# Reshaping an antibody against a YgjP-like protein

The target was a YgjP-like metallopeptidase domain-containing protein from Methanomicrobia. Its binding site combined helices, loops and a short stretch of strand, with charged side chains beside nonpolar ones.

Target sequence: MHQLVLIDEGKPLRLYRSSFEMNRACVGRGRETFIRWYREHARTILENRINRYKDRFAVQPTDLKVLDLKYRWGSCSQDGTLNFHWKTILAPMTVVDYIVVHEMAHLIEHNHTPEFWDLVGTVLSDYEKRKEWLERNGKYLDI

Starting antibody Fv: VH: QVQLQESGPGLVAPSQSLSITCTVSGFSLRFQQDNWVRQPPGKGLEWLGMIFSDGSALYNSALKSRLSISKDNSKSQVFLKMNSLHTDDTARYYCARQLKVSEDYWGQGTTVTVSS VL: DIVLTQSPASLSASVGETVTITCRASGNILIALAWYQQKQGKSPQLLVYYAENLVDGVPSRFSGSGSGTQYSLKINSLQPDDFGSYYCQHLLNFPLTFGGGTKLEIK

In silico complex, binder last:
Amino acid sequence: MHQLVLIDEGKPLRLYRSSFEMNRACVGRGRETFIRWYREHARTILENRINRYKDRFAVQPTDLKVLDLKYRWGSCSQDGTLNFHWKTILAPMTVVDYIVVHEMAHLIEHNHTPEFWDLVGTVLSDYEKRKEWLERNGKYLDI
Amino acid sequence: QVQLQESGPGLVAPSQSLSITCTVSGFSLRFQQDNWVRQPPGKGLEWLGMIFSDGSALYNSALKSRLSISKDNSKSQVFLKMNSLHTDDTARYYCARQLKVSEDYWGQGTTVTVSS
Amino acid sequence: DIVLTQSPASLSASVGETVTITCRASGNILIALAWYQQKQGKSPQLLVYYAENLVDGVPSRFSGSGSGTQYSLKINSLQPDDFGSYYCQHLLNFPLTFGGGTKLEIK
């Protein structure tokens, strides 16, 4: 949990020295301002996690999109675009890594076959623990 | 449209080094992957290595000690360097860019002959 | 490293015949296999990705199949333009090794 400090000038919102700084002009749209910030920063965080695992997968994604997905945390399109829910980054990073690796594995195996899970497990040997956390706690992730 | 062209030394003596430049024009991606592949005369294709958008590279394990792949994004160029050449390094050298799993682009290749 | 073994190394066939080229992997590569065609004096061209999907513009007389460690490329009703060399390549993990190739010659 970060503290919120109001400032008179600057960006609508930034995270600085463990505090959110919100421009006072944006307070009336506070939730929208936070959501926009999370969407922008989720892209950066997820790109960093993709790069962490890129040498574990021979097929690279073509693009990364951060969306308000219905009924899922991520998806992999036929063209190789990885899509993620913006709320993904609210999870522990170990769970974020699982979601990223799961979608990267779909660049190779489209279905949840035994081979798909073997691939995921080769990259993250404890993936079942991370998956269980997400199944149990995922619905509670919000700002 | 992506176009690639290799430029290399042609003839090189054993024990020397070769350097090949791949000049890439056209579309690029956030997560692009540029590969080097060689083909000795009358033989098959051999993957040499690749470079990611961020400049990190991976190599064929048998050749890793002699290979270096780098890039200059400002010139849209990718470089292959190979040290300690042998006559069996004689080959046609290709660069290739993969845009997605279903679409890649290859240069026409450049022949390097290693001979005394 | 995953080794890909293609067979046959060379094959002679007549226009109109049907041929099959195989690629065996030393380990499970799921469906992460591509097929390339290389005509004499030209660069390789991607034909098939993910074992069975044809690249746009590739004639439907080409078909890929397989999973696990066993893959094949079938060419029905060979045309003069189909003669050349064929290579499989895996895309599971690094290094991205190629098969040894199959040279398809006109009989």

Structures and outcomes alike were computed, not measured in an assay. Numbering is sequential along each chain. Each design modified the best so far, called the working design.

## 1. Heavy-chain 30 and 54, light-chain 94

Heavy-chain arginine 30 to asparagine and aspartate 54 to leucine came with light-chain phenylalanine 94 to methionine. The first two originals formed salt bridges with target Glu47 and Lys54, respectively; the third lay against target Asp55 and Ala58.

What these replacements did to predicted binding was weaken it greatly. No reliable pose emerged, perhaps partly because both charge pairs were gone.

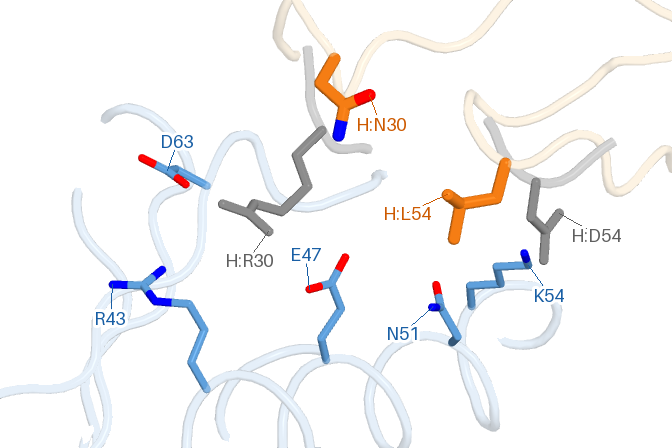
Heavy-chain arginine 30 to asparagine and aspartate 54 to leucine (old gray, new orange), overlaid on the earlier pose near target Glu47 and Lys54 (blue). Here and below, any dashes link polar atoms that lie close in one sampled model; a bond that most other predictions lack is treated as absent in the text.

## 2. Heavy-chain 33 and 52, light-chain 92 and 94

Heavy-chain glutamine 33 to isoleucine and phenylalanine 52 to glutamate accompanied light-chain leucine 92 to tyrosine and phenylalanine 94 to histidine. Heavy-chain Phe52 had covered target Lys54, Asp55 and Gln60, sharing Asp55 with light-chain Phe94; the others made glancing contacts.

The antibody likely ranked far below the working design, and its placement was uncertain. Glutamate may have repelled target Asp55, though no replacement was isolated.

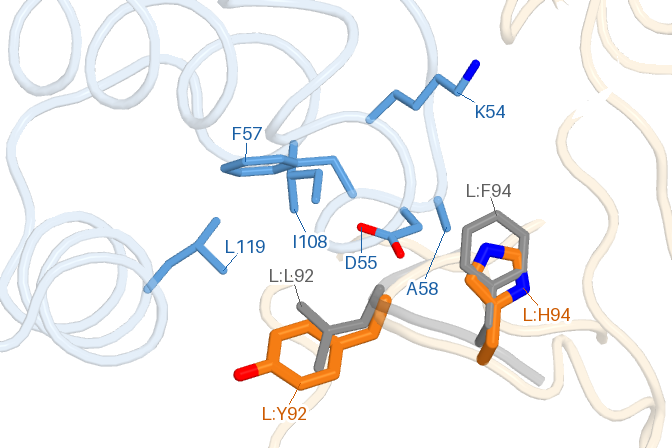
Light-chain leucine 92 to tyrosine and phenylalanine 94 to histidine, overlaid on the earlier pose near target Asp55 and Leu119.

## 3. Heavy-chain 33 and 56, light-chain 94

Heavy-chain glutamine 33 to glutamate and serine 56 to glycine joined light-chain phenylalanine 94 to tyrosine. The serine had hydrogen-bonded to target Lys54, while the others bordered target Ala58.

The modelled hold became much looser, with no settled pose. The added charge or missing serine hydroxyl could have contributed.

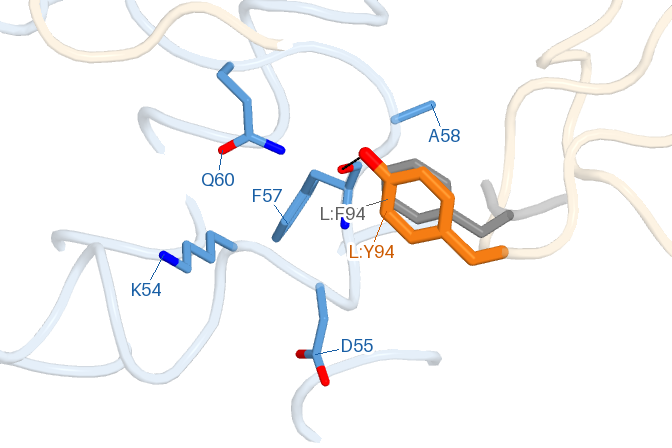
Light-chain phenylalanine 94 to tyrosine, near target Asp55 and Ala58.

## 4. Light-chain 93

Light-chain asparagine 93 to aspartate altered a residue without consistent target contact.

This sharply weakened predicted binding and left the pose unresolved. The contacts did not explain why.

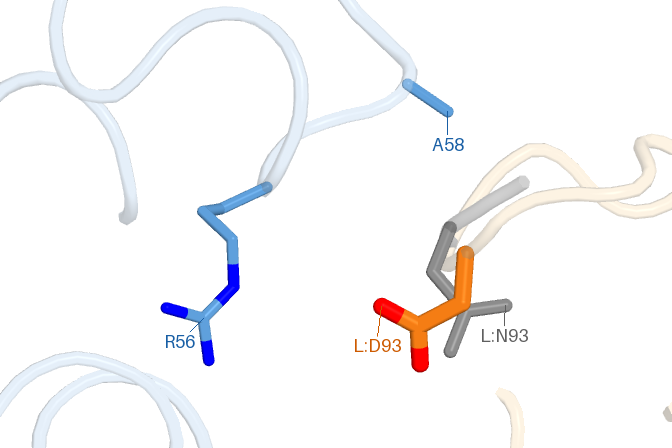
Light-chain asparagine 93 to aspartate, overlaid on the earlier pose near target Arg56 and Ala58.

## 5. Heavy-chain 33, 52 and 100, light-chain 28

Heavy-chain glutamine 33 to glutamate, phenylalanine 52 to glutamine and lysine 100 to arginine came with light-chain asparagine 28 to glycine. Only the phenylalanine had substantial target contacts; the lysine brushed target Asp79.

What the set did was greatly weaken predicted binding. No dependable pose remained, possibly because the ring over target Lys54 was missing.

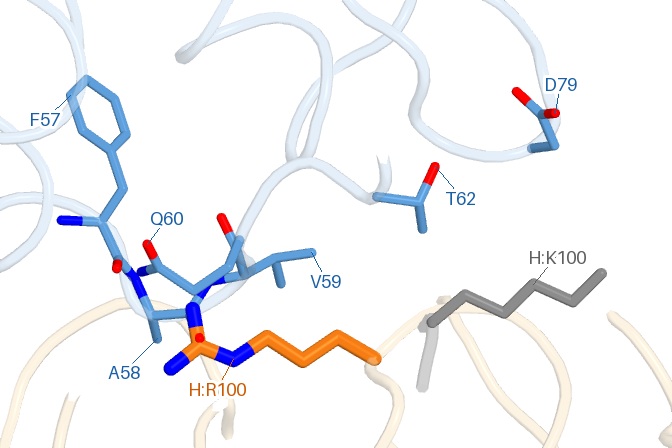
Heavy-chain lysine 100 to arginine, overlaid on the earlier pose near target Thr62 and Asp79.

## 6. Heavy-chain 52, light-chain 50, 91 and 92

Heavy-chain phenylalanine 52 to tyrosine accompanied light-chain tyrosine 50 to valine, leucine 91 to glutamate and leucine 92 to asparagine. Light-chain Tyr50 had touched target Ile108 and hydrogen-bonded to the target's Leu107 backbone; light-chain Leu91 rested on target Ala58.

This antibody likely ranked far below the working design and could not be placed reliably. Valine lacks the bonding hydroxyl, and glutamate may have suited its nonpolar surroundings poorly.

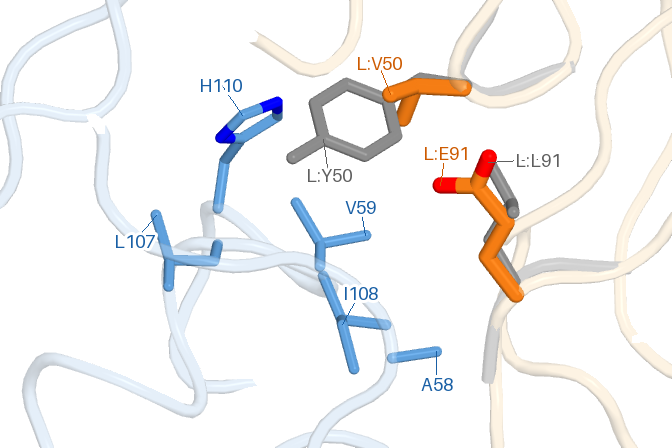
Light-chain tyrosine 50 to valine and leucine 91 to glutamate, overlaid on the earlier pose near target Ala58 and Leu107.

## 7. Heavy-chain 31

Heavy-chain phenylalanine 31 to histidine changed a CDR-H1 ring nestled among target Glu47, Ile50, Pro61, Asp63 and Leu64.

The computed hold was far looser, without a trustworthy pose. Histidine was probably too polar for this partly hydrophobic patch.

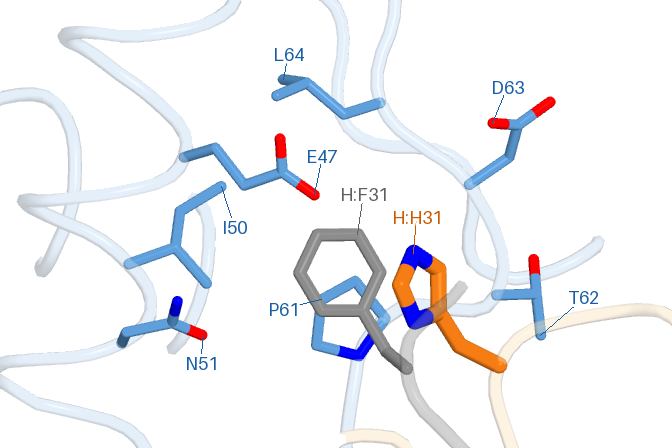
Heavy-chain phenylalanine 31 to histidine, near target Ile50, Pro61 and Leu64.

## 8. Heavy-chain 52

Heavy-chain phenylalanine 52 to leucine changed only the CDR-H2 residue covering target Lys54, Asp55 and Gln60.

This greatly weakened predicted binding, and no clear pose emerged. Since leucine is also hydrophobic, the ring's broad, flat surface probably mattered.

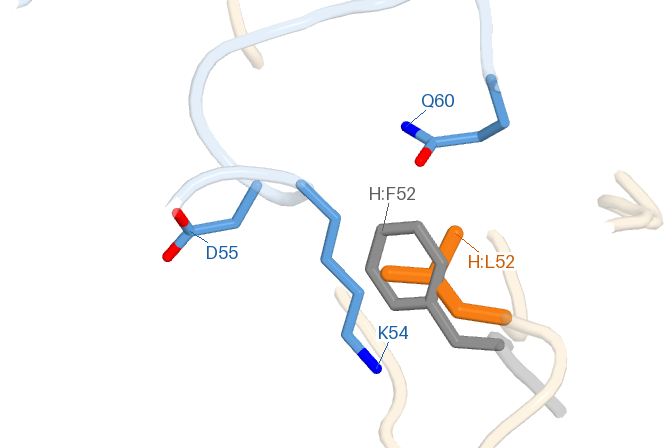
Heavy-chain phenylalanine 52 to leucine, near target Lys54, Asp55 and Gln60.

## 9. Light-chain 91

Light-chain leucine 91 to tyrosine altered the CDR-L3 contact with target Ala58.

What tyrosine did to predicted binding was strengthen it greatly, and this became the working design. The ring settled against target Val59, which heavy-chain Val101 ceased to cover. The larger side chain may have fitted this loop more closely.

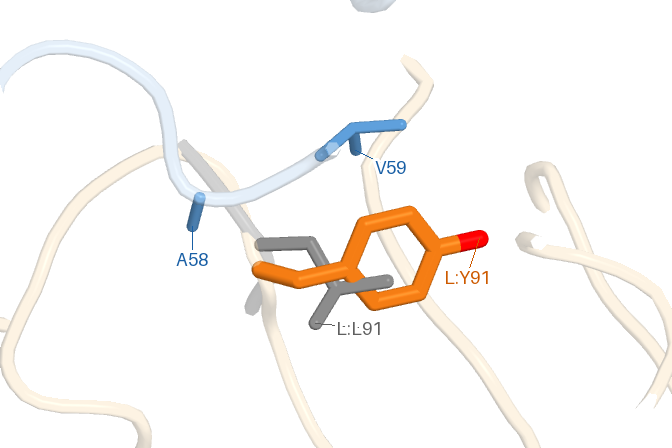
Light-chain leucine 91 to tyrosine, near target Ala58 and Val59.

## 10. Heavy-chain 31 and 99, light-chain 93

Heavy-chain phenylalanine 31 to tryptophan and leucine 99 to valine joined light-chain asparagine 93 to phenylalanine. The first original occupied the patch around target Ile50; the others grazed target Thr62 and Ala58, respectively.

The antibody likely ranked above the working design, and all three replacements were kept. Heavy-chain Trp31 retained the patch and hydrogen-bonded to target Asn51, while heavy-chain Val99 made no lasting contact. Light-chain Phe93 and Phe94 reached target Leu119 and Phe57, respectively. Together these gains apparently outweighed losing heavy-chain Ser56's hydrogen bond.

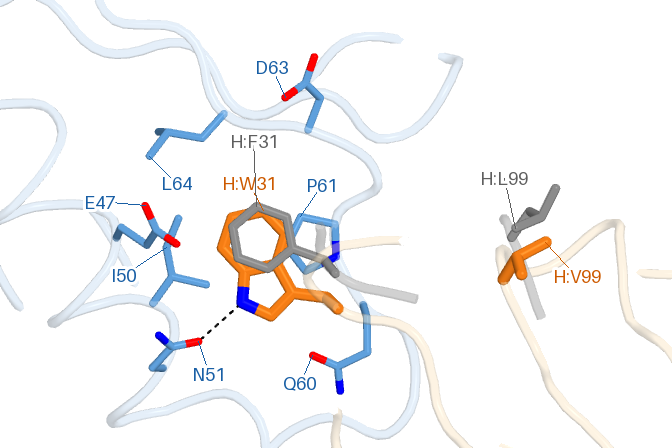
Heavy-chain phenylalanine 31 to tryptophan and leucine 99 to valine, near target Ile50, Asn51 and Pro61.

## 11. Heavy-chain 31 and 33, light-chain 94

Heavy-chain tryptophan 31 to valine and glutamine 33 to tyrosine came with light-chain phenylalanine 94 to valine. Both original rings lay against the target, and the glutamine by now touched target Gln60 and hydrogen-bonded to the target's Ala58 backbone.

The predicted hold became much looser and the pose uncertain. Shrinking two aromatic side chains may have left gaps.

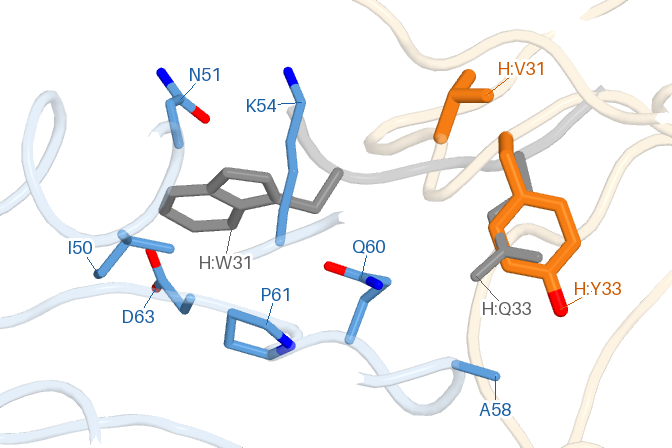
Heavy-chain tryptophan 31 to valine and glutamine 33 to tyrosine, overlaid on the earlier pose near target Ile50 and Gln60.

## 12. Heavy-chain 31, 52 and 56, light-chain 28

Heavy-chain tryptophan 31 to histidine, phenylalanine 52 to glutamine and serine 56 to tyrosine accompanied light-chain asparagine 28 to arginine. The original rings covered patches around target Ile50 and Asp55; the others skimmed target Lys54 and Glu115.

The set severely weakened predicted binding, yielding no credible pose. It plausibly repeated the problems of designs 7 and 8.

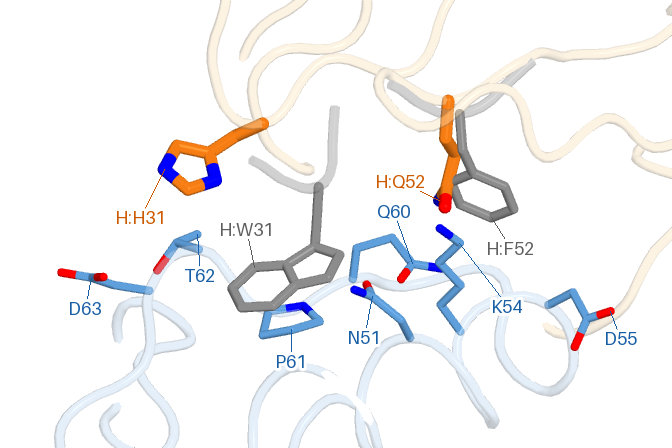
Heavy-chain tryptophan 31 to histidine and phenylalanine 52 to glutamine, overlaid on the earlier pose near target Asn51 and Asp55.

## 13. Heavy-chain 100

Heavy-chain lysine 100 to histidine changed a CDR-H3 residue that now leaned on target Thr62.

What this did to modelled binding was weaken it sharply. Histidine only brushed target Thr62 and Asp79, suggesting that lysine's flexible reach or positive charge mattered.

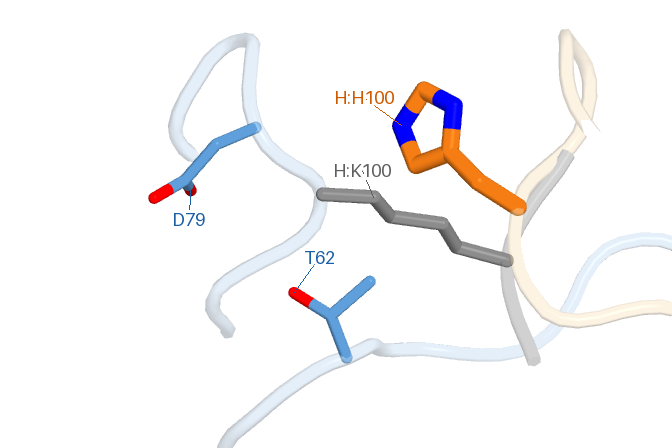
Heavy-chain lysine 100 to histidine, near target Thr62 and Asp79.

## 14. Heavy-chain 33, light-chain 92 and 94

Heavy-chain glutamine 33 to tyrosine joined light-chain leucine 92 to alanine and phenylalanine 94 to glutamate. All three originals contacted target Ala58, the leucine through a backbone hydrogen bond while also touching target Ile108.

The antibody likely ranked far below the working design, with no convincing pose. Lost nonpolar surface and repulsion from target Asp55 were possible causes.

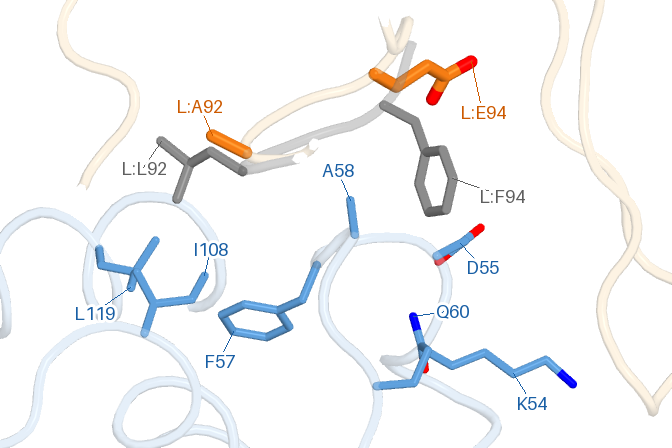
Light-chain leucine 92 to alanine and phenylalanine 94 to glutamate, overlaid on the earlier pose near target Asp55 and Ile108.

## 15. Heavy-chain 52, light-chain 31, 32 and 94

Heavy-chain phenylalanine 52 to tryptophan accompanied light-chain isoleucine 31 to threonine, alanine 32 to valine and phenylalanine 94 to tyrosine. Both phenylalanines touched target Asp55, the isoleucine grazed target Ile108, and the alanine lacked a regular partner.

The predicted hold tightened, and all four replacements were kept. Heavy-chain Trp52 and light-chain Tyr94 preserved their packing and each hydrogen-bonded to target Gln60, a plausible source of the gain. In the light chain, Thr31 made no persistent contact, Val32 skimmed target Val59 and Ile108, and Phe93 reached target Phe57. Light-chain Tyr94 had also appeared in design 3, so a poor combination need not condemn every member.

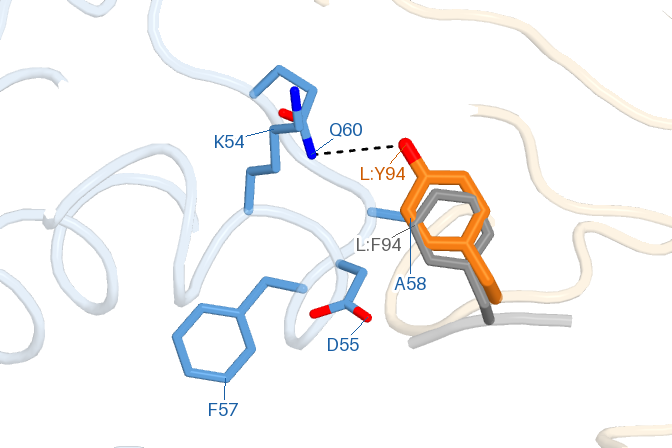
Light-chain phenylalanine 94 to tyrosine, near target Asp55, Phe57 and Gln60.

## 16. Heavy-chain 31

Heavy-chain tryptophan 31 to isoleucine changed the ring that covered target Ile50 and hydrogen-bonded to target Asn51.

This left predicted binding about unchanged, so tryptophan stayed. Isoleucine lay against target Pro61, Thr62 and Asp63, forming a backbone-to-backbone hydrogen bond with Thr62. Heavy-chain Arg30 switched its salt bridge from target Glu47 to Asp63. These contacts probably compensated for those lost.

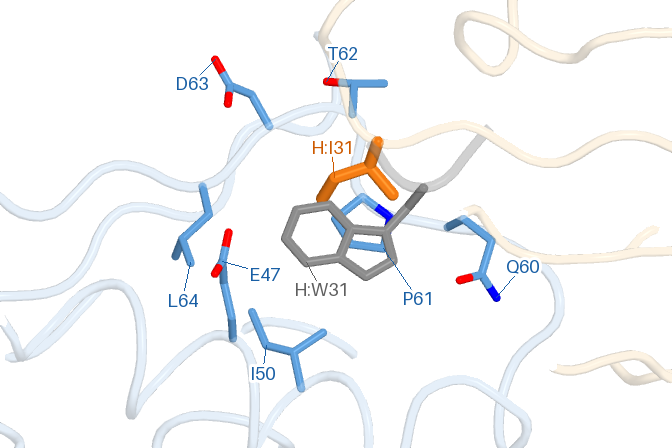
Heavy-chain tryptophan 31 to isoleucine, near target Pro61, Thr62 and Asp63.

## What the predictions favored

Design 15 was best overall, with predicted binding far stronger than at the start.

Its sequence: VH: QVQLQESGPGLVAPSQSLSITCTVSGFSLRWQQDNWVRQPPGKGLEWLGMIWSDGSALYNSALKSRLSISKDNSKSQVFLKMNSLHTDDTARYYCARQVKVSEDYWGQGTTVTVSS VL: DIVLTQSPASLSASVGETVTITCRASGNILTVLAWYQQKQGKSPQLLVYYAENLVDGVPSRFSGSGSGTQYSLKINSLQPDDFGSYYCQHYLFYPLTFGGGTKLEIK

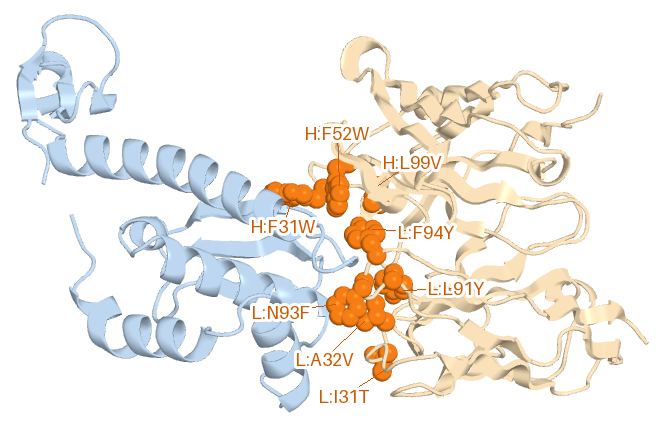
The final complex, with the target pale blue, the antibody pale orange and side chains differing from the start as orange spheres.

The predictions favored aromatic side chains along target residues 54 to 60: tyrosine at light-chain 91, the only improvement isolated, and hydrogen-bonding rings at heavy-chain 52 and light-chain 94 facing target Gln60. Heavy-chain 31 suited a bulky hydrophobic residue, either tryptophan or isoleucine.

Around these, the favored design had nonpolar light-chain Leu30, Leu92 and Phe93 over target Ile108 and Leu119, with light-chain Tyr50 bonding to the target backbone. Heavy-chain Arg30 and Asp54 supplied salt bridges, while heavy-chain Gln33 and Lys100 met target Gln60 and Thr62.

Single replacements argued against histidine at heavy-chain 31 or 100, leucine at heavy-chain 52 and aspartate at light-chain 93. Less certainly, the combined designs disfavored removing the salt bridges or placing glutamate against the target loop around Asp55 and Ala58.